# Tuning a minibinder against a methyltransferase-related protein

The starting design is a 63-residue, three-helix minibinder that rests its first two helices against the target, Methylated-DNA-protein-cysteine methyltransferase related protein. All structures and outcomes here are computed predictions, plausible but unverified by experiment.

Target sequence: MEKPDSEPGEVPKHAAPSQPTASQTERCTALYAALAQVPAGCVVSYGELAAHAGLGRAARWVGRILSQLPDGTTLPWHRVICAGGRLGLPTGSHAGAEQRCRLRDEGVPVHNDRVDMPRYGWRPTEHSG

Starting binder: QKKKKKIDLESLREILQLIFKNIDDIEELRKAVKKLFKEFGGVGGNEEELEEYYDFILKEKKQ

Backbone model:
Amino acid sequence: MEKPDSEPGEVPKHAAPSQPTASQTERCTALYAALAQVPAGCVVSYGELAAHAGLGRAARWVGRILSQLPDGTTLPWHRVICAGGRLGLPTGSHAGAEQRCRLRDEGVPVHNDRVDMPRYGWRPTEHSG
Amino acid sequence: QKKKKKIDLESLREILQLIFKNIDDIEELRKAVKKLFKEFGGVGGNEEELEEYYDFILKEKKQ
């Protein structure tokens, strides 16, 4: 049984200080910019979004930052889902219901809390000339 | 050949608002703003007005 996005029961005895503020600024900016590039009709996993932003596989951190976006945001947080296509936000939550509604409006079917990642997964160009 | 990042003006504006809200250090804000326009500038529309506005805001805070 995989834990979708719950906090681990315990972090190391003292959580290592997070990276300096400068690092956090650059990481947030990179994350927001990567998120803004995800087109309508596509989805991306938390880990893939982090990788696209150059942040490694910081899926939990991405989820935390996205949860802090203001309600009126135009950034497409609804296009971000768990690896394997599972929606991480509960159907009974306001955000989860909105996510499903927006994805369907963009032509991305949601069945049994899943999206067909092979078909709808965003694949930005990786290579350079 | 340069890889072009596709961020529209509305998204760029919102990203700037988010970093200004979450970051209190002026030097860090200046670096983030400069990098954002350098990497994603040229998206068209009123980008230049947006850049001038935030440049002005940062100068006001510094002085």
């Amino acid at each position: 049984m995989e834990k979708p996005d719950s906090e681990p029961g315990e972090v190391p005895k003292h959580a290592a200080p997070s990276q300096p503020t400068a690092s956090q600024t650059e990481r947030c900016t990179a994350l927001y910019a990567a998120l803004a590039q995800v087109p309508a009709g596509c989805v991306v996993s938390y880990g893939e979004l982090a990788a696209h932003a150059g942040l490694g596989r910081a899926a939990r951190w991405v989820g935390r930052i996205l949860s802090q976006l203001p309600d009126g945001t135009t950034l497409p947080w609804h296009r971000v889902i768990c690896a394997g296509g599972r929606l991480g936000l509960p159907t009974g939550s306001h955000a989860g219901a909105e996510q499903r509604c927006r994805l369907r409006d963009e032509g991305v079917p949601v069945h049994n809390d899943r999206v067909d990642m092979p078909r709808y997964g965003w694949r930005p160009t990786e290579h350079s000339g | 050949q340069k890889k072009k990042k596709k961020i529209d003006l509305e998204s760029l504006r919102e990203i700037l608002q988010l970093i200004f809200k979450n970051i209190d250090d002026i030097e860090e804000l200046r670096k983030a703003v400069k990098k954002l326009f350098k990497e994603f500038g040229g998206v068209g529309g009123n980008e230049e007005e947006l850049e001038e506005y935030y440049d002005f805001i940062l100068k006001e805070k510094k002085q």

On binder helix 1, I15, L18 and I19 gather around target Y32, and N22 hydrogen-bonds to it. Binder E14 hydrogen-bonds to T73 and T74 in a target loop. From helix 2, L36 meets target T29 and F40 meets target A33, while I7, in the binder's opening loop, lies against target A33, A36 and Q37.

Each variant is made from, and compared with, the best design so far, called the parent.

## K3->G + L18->R

Q: Weaker or stronger: the binder with K3->G + L18->R?

A: Much weaker, by prediction, with no reliable placement on the target. Binder K3 has no lasting contact, whereas L18 nestles against target Y32, L69 and P70. This parent may depend on that nonpolar packing, though the substitutions are not separated. Neither is kept.

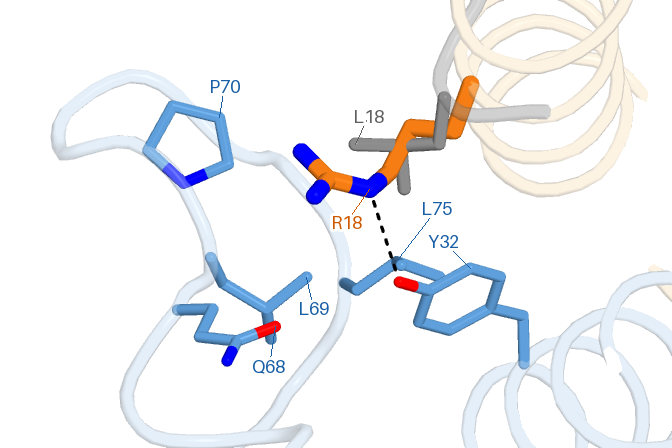
L18->R near target Y32, L69 and P70, with the old side chain gray, the new one orange and target residues blue. Here and below, any dashes link polar atoms that lie close in one sampled model; some don't hold up in repeat predictions, and the text doesn't count them.

## K6->L + E14->Q + I15->V

Q: How does predicted affinity change with K6->L + E14->Q + I15->V?

A: It falls sharply, and no clear pose emerges, so the parent stays. Binder K6 only grazes the target. Likelier causes are glutamine removing the charge that faces target T73 and T74, or the shorter valine reaching less far toward target Y32.

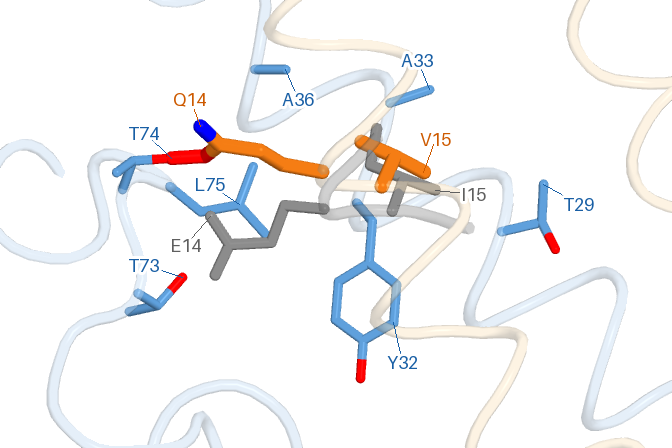
E14->Q + I15->V beside target Y32, T73 and T74.

## E14->Y + N22->Q + A32->S

Q: Is E14->Y + N22->Q + A32->S expected to bind less or more avidly than the parent?

A: Far less avidly, and it is dropped without a dependable pose. Binder A32 scarcely reaches the target, but the other substitutions reshape hydrogen-bonding side chains. Such bonds need precise geometry, so those to target T73, T74 and Y32 may suffer.

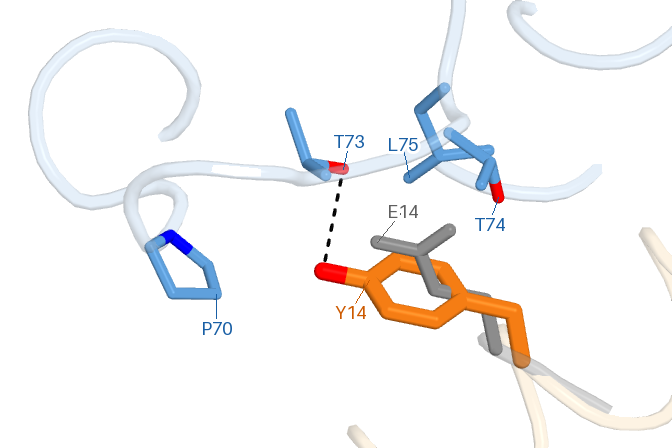
E14->Y beside target P70, T73 and T74.

## Q1->S + L18->R

Q: Is the Q1->S + L18->R variant predicted to bind worse?

A: Yes, far worse, with its placement unresolved, and the parent stands. Binder Q1 has no regular target partner. Suspicion again falls on exchanging leucine for a long, charged side chain beside target Y32 while the rest of this interface stays unchanged.

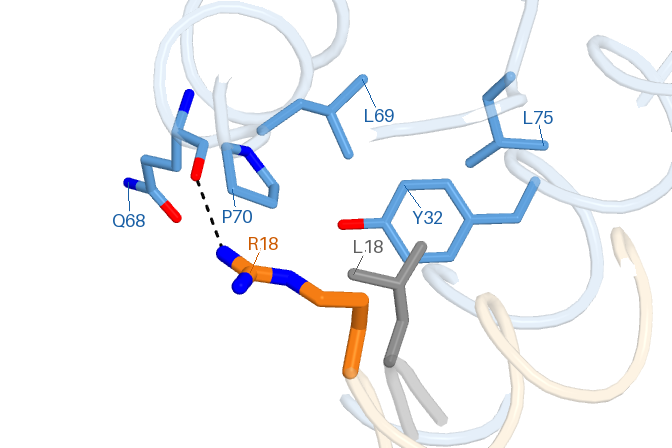
L18->R among target Y32, Q68, L69 and P70.

## E14->N + L18->M + N22->G

Q: Does E14->N + L18->M + N22->G make a weaker or stronger binder?

A: A far weaker one in the model, which finds no convincing pose. Asparagine may fall short of target T73 and T74, methionine is floppier than leucine, and glycine has no side chain to bond with target Y32. Any could contribute, and all are discarded.

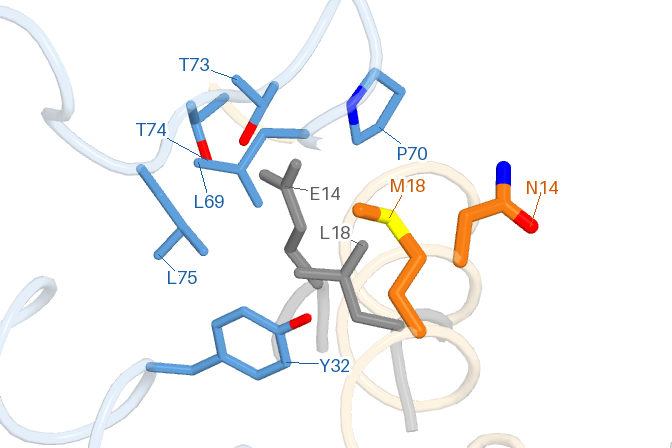
E14->N + L18->M, overlaid on the parent's pose, near target Y32, T73 and T74.

## E14->F + I19->R + A32->H

Q: What happens to predicted affinity with E14->F + I19->R + A32->H?

A: It drops steeply, the pose becomes uncertain, and the parent remains. Phenylalanine cannot reproduce glutamate's hydrogen bonds to the target loop. Arginine also puts charge where isoleucine meets target Y32, and histidine adds bulk near target T25 and T29, so the cause is ambiguous.

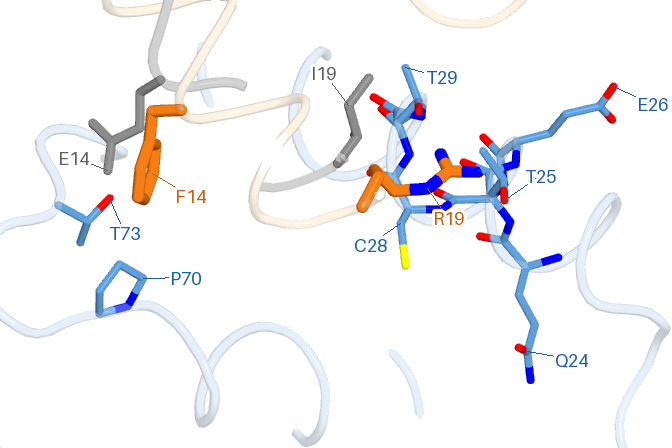
E14->F + I19->R, overlaid on the parent's pose, near target T25, T29, P70 and T73.

## E14->D + L18->A + L36->A

Q: Would you expect E14->D + L18->A + L36->A to bind less or more avidly?

A: Much less avidly, by prediction, with no settled pose, so it is rejected. Every side chain shrinks. Aspartate keeps the charge but may not reach target T73 and T74, while the alanines offer less surface to target Y32, L69 and T29.

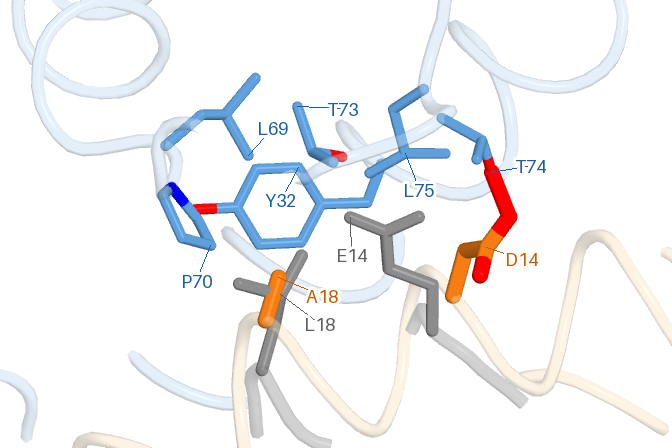
E14->D + L18->A facing target Y32, L69, T73 and T74.

## F20->V + F40->R + N46->D

Q: Will F20->V + F40->R + N46->D bind worse in the model?

A: No, about equally, and the parent is retained. Binder positions 20 and 46 have no lasting contact before or after. Where F40 rests on target A33, arginine only brushes the surface. However, the binder shifts: its K4 meets target Q37 and W122, and its K5 forms a backbone-to-backbone hydrogen bond with Q37, perhaps offsetting the loss.

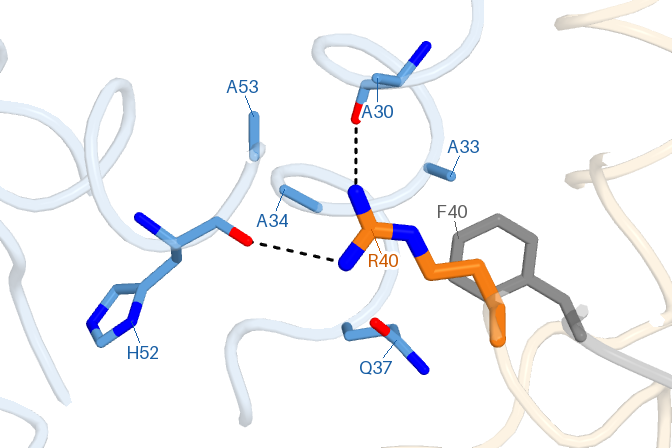
F40->R near target A33 and Q37, with the parent overlaid on the new pose.

## S11->T + L18->R + I23->S

Q: Weaker or stronger: the binder with S11->T + L18->R + I23->S?

A: Much stronger, by prediction, and it becomes the parent. Binder S11 only skims target A36, but T11 hydrogen-bonds to target T74 and leans on L75. Binder S23 replaces packing against target T25 with a hydrogen bond. R18 gives up target P70, still lies along Y32 and L69, and hydrogen-bonds to Y32. Elsewhere, binder K5, A32 and K35 gain contacts as I7 loses some.

L18->R fares badly in the earlier variants, so context appears to matter. New bonds near both ends of helix 1 may steady it enough to accommodate arginine, though no substitution can take sole credit.

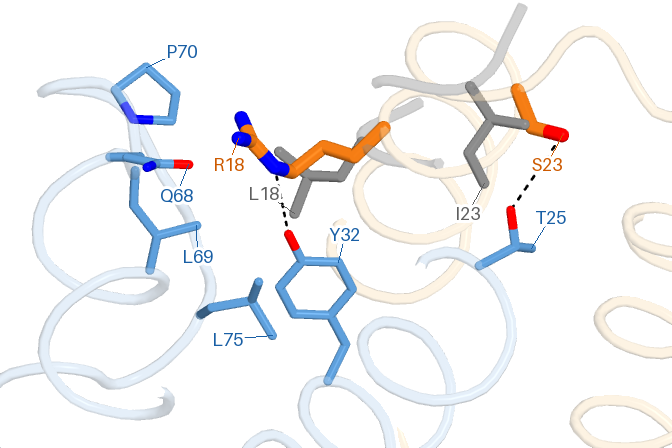
L18->R + I23->S beside target T25, Y32 and L69.

## I19->Q + E39->S

Q: How does predicted affinity respond to I19->Q + E39->S?

A: It falls a long way, leaving no trustworthy pose. In the new parent, which stays, I19 sits against target T29 and E39 hydrogen-bonds to target Q37. Making the former polar and the latter short could undermine either contact.

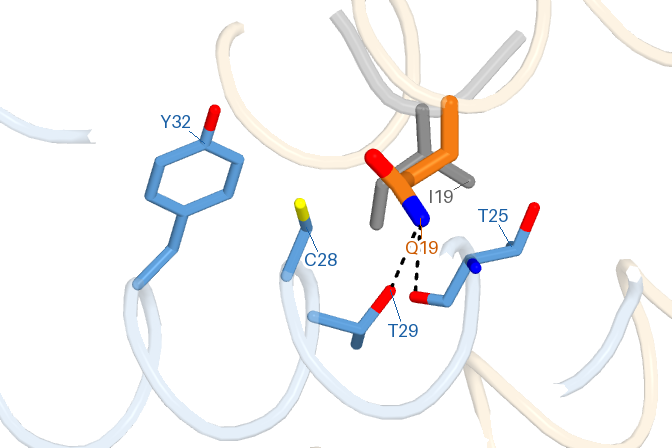
I19->Q near target C28, T29 and Y32.

## K5->Y + T11->V + L36->N

Q: Does the modelled K5->Y + T11->V + L36->N variant bind less or more avidly?

A: Far less avidly in the prediction, which cannot place it reliably, so it is set aside. Valine has threonine's shape but lacks the hydroxyl that bonds to target T74. Altered packing from binder position 5 on target Q37, or position 36 on target T29, may also count.

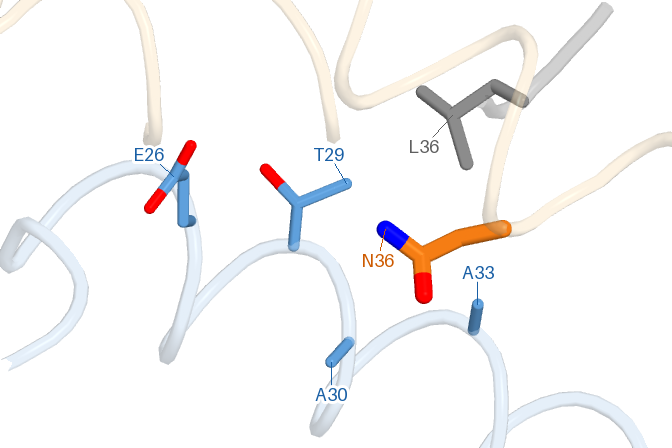
L36->N, overlaid on the parent's pose, near target T29, A30 and A33.

## I7->Y + I15->F + K31->R

Q: Is I7->Y + I15->F + K31->R expected to bind worse?

A: Yes, much worse, with no clear pose, and the parent holds. Binder I7 touches target A36, and I15 fits against target Y32 and L75. Aromatic rings may be too bulky for these spots. K31->R is a milder change at the fringe, near target E26.

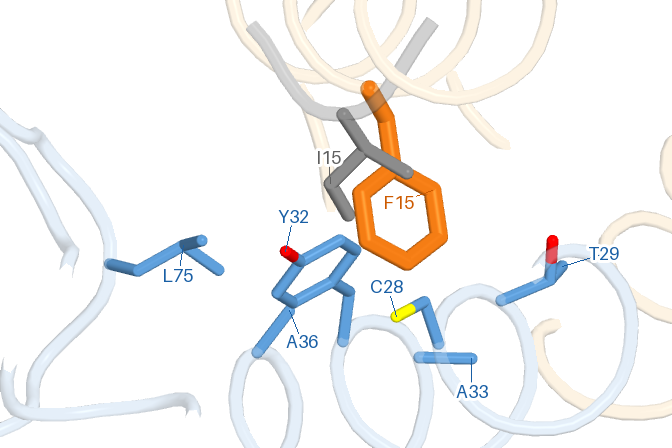
I15->F, overlaid on the parent's pose, near target Y32, A36 and L75.

## K5->R + E10->L + E14->H

Q: Is the binder weaker or stronger with K5->R + E10->L + E14->H?

A: Far weaker, as computed, and it is dropped with its placement in doubt. Histidine probably cannot match glutamate's bonds to target T73 and T74. Binder K5 and E10 also touch the target, at Q37 and T74, so their replacement may share the blame.

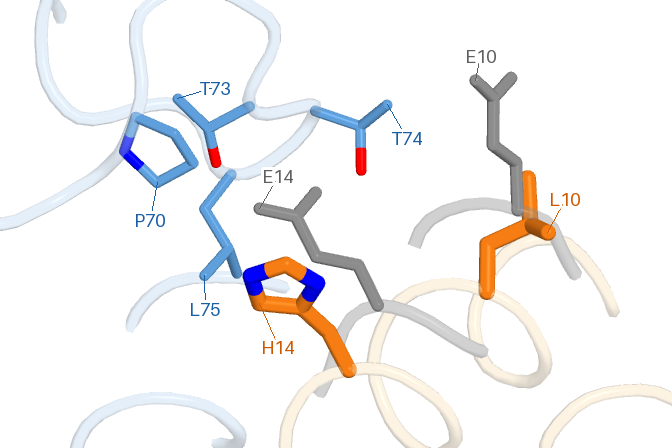
E10->L + E14->H, overlaid on the parent's pose, near target T73 and T74.

## E14->I + E39->K

Q: Which way does predicted affinity move with E14->I + E39->K?

A: Sharply down, with no convincing pose, so the parent is unchanged. Isoleucine's side chain cannot hydrogen-bond to the target loop, and lysine turns the acceptor facing target Q37 into a positively charged donor. Either could unsettle the interface.

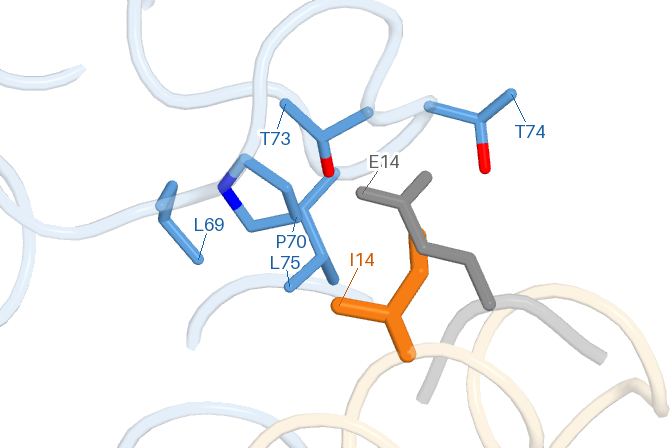
E14->I facing target T73, T74 and L75.

## K5->H + I19->N + A32->Y

Q: Should K5->H + I19->N + A32->Y bind less or more avidly than the parent?

A: Much less avidly, by prediction, and without a dependable pose it is discarded. Binder I19 and A32 both meet target T29, where asparagine may be too polar and tyrosine too large. The effect of histidine beside target Q37 is unknown.

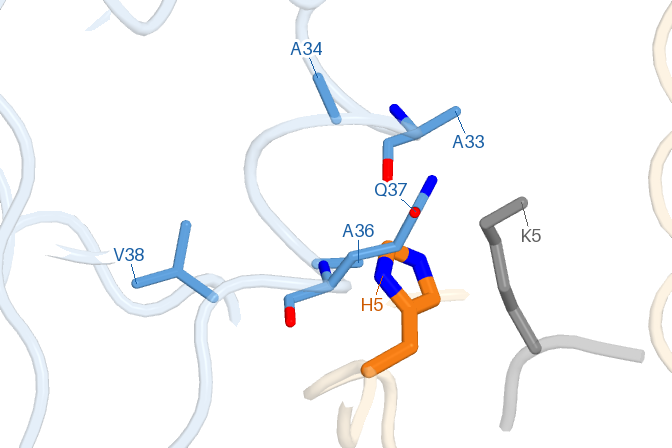
K5->H, overlaid on the parent's pose, near target A36 and Q37.

## K3->G + N22->L + A32->I

Q: Is the K3->G + N22->L + A32->I variant predicted to bind worse?

A: No, better, and it becomes the parent. Binder N22 has by now no steady partner, whereas L22 reaches target C28. I32 extends alanine's contact with target T29 to T25. G3 merely grazes target Q37, although nearby K5 gains a backbone hydrogen bond there, and binder K35 leaves target A30. Fuller nonpolar packing along the target helix is a plausible explanation, but the substitutions are not isolated.

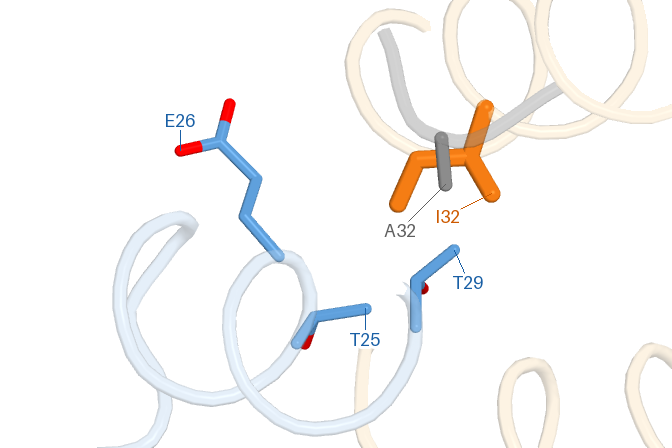
A32->I against target T25, E26 and T29.

## E10->S + R18->A + L36->S

Q: Weaker or stronger: the binder with E10->S + R18->A + L36->S?

A: Much weaker in the model, so the parent stays. Binder S10 loses touch with target T74, and S36 hardly reaches target T29. A18 still touches target Y32 but lacks arginine's hydrogen bonds to Y32 and the Q68 backbone, along with its L69 contact. Binder T11 also lets go of target T74 and L75, suggesting that trimming side chains can loosen their neighbours.

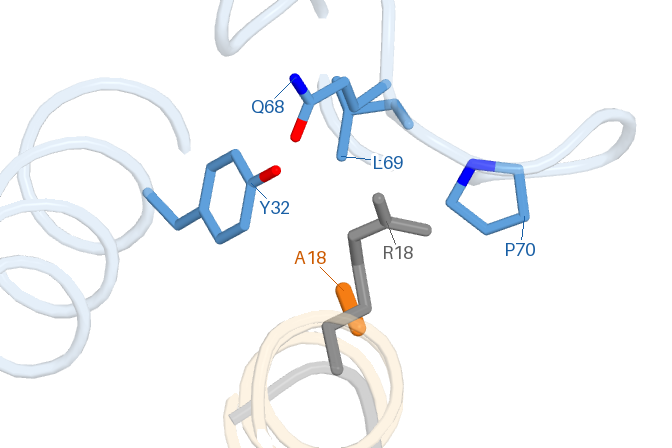
R18->A beside target Y32, Q68 and L69.

## Q1->S + I57->L

Q: What change in predicted affinity follows Q1->S + I57->L?

A: It rises, and both substitutions are carried forward. Neither position holds a target contact before or after. Binder E14 gains packing against target L75, while K5, E28 and L36 each give up an interaction. These contacts do not explain the improvement.

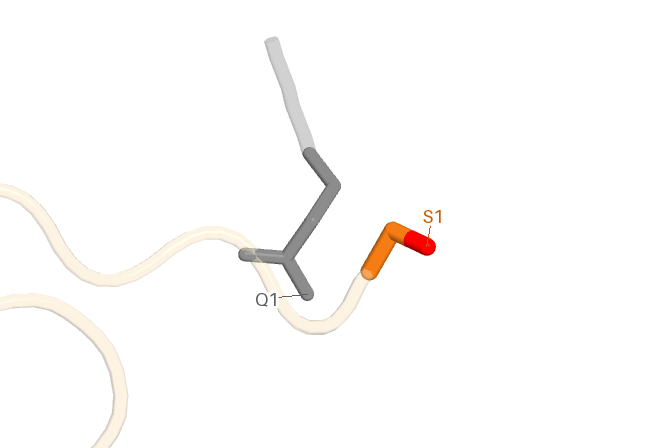
Q1->S, with the parent overlaid on the new pose and no target residue close enough to draw.

## K5->I + I7->V + L22->R

Q: Is K5->I + I7->V + L22->R expected to bind less or more avidly?

A: Less avidly, by prediction, and it is not kept. Binder I5 still meets target Q37, but the shorter V7 retains only target A36, losing A33 and Q37. R22 preserves packing against target T25 and C28, adding a backbone hydrogen bond to T25 and a bond to Q68. Those gains may not repay the lost packing or the cost of partly burying a charge.

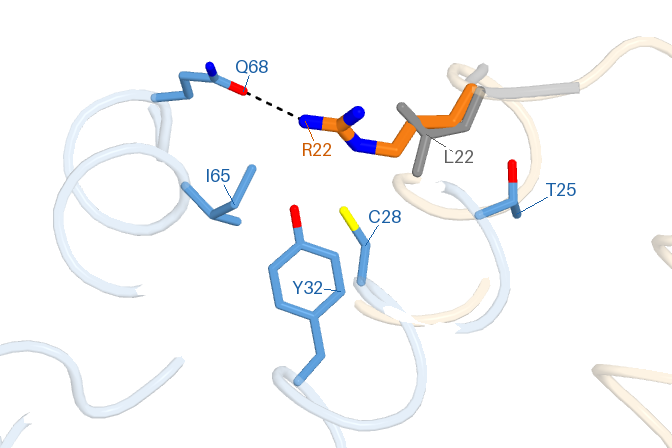
L22->R near target T25, C28 and Q68.

## What this target wants

The best design combines Q1->S + K3->G + S11->T + L18->R + N22->L + I23->S + A32->I + I57->L. It is predicted to bind far better than the starting design, with a confidently modelled interface.

Final binder: SKGKKKIDLETLREILQRIFKLSDDIEELRKIVKKLFKEFGGVGGNEEELEEYYDFLLKEKKQ

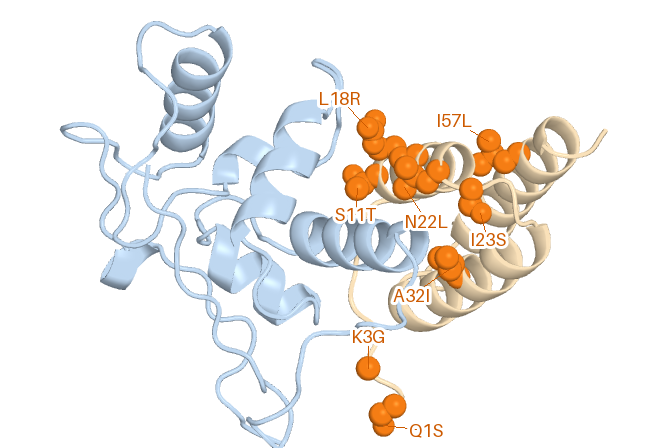
The final complex, with the target pale blue, the binder pale orange and side chains that differ from the start as orange spheres.

At target T73 and T74, the predictions favor precise hydrogen-bonding partners: glutamate at binder position 14 and threonine at 11. Around target Y32 and L69, they favor a sizeable side chain at binder position 18, with arginine succeeding only alongside binder T11 and S23.

Along the target helix from T25 to Q37, they favor medium-sized nonpolar side chains: isoleucine at binder positions 7, 15, 19 and 32, and leucine at 22. Binder F40 also lies there but appears more negotiable.

Because substitutions come in groups, the cautions are inferences too. The predictions argue against replacing binder E14, trimming positions 18 and 36 together, making position 19 polar, or crowding positions 7, 15 and 32 with aromatic rings.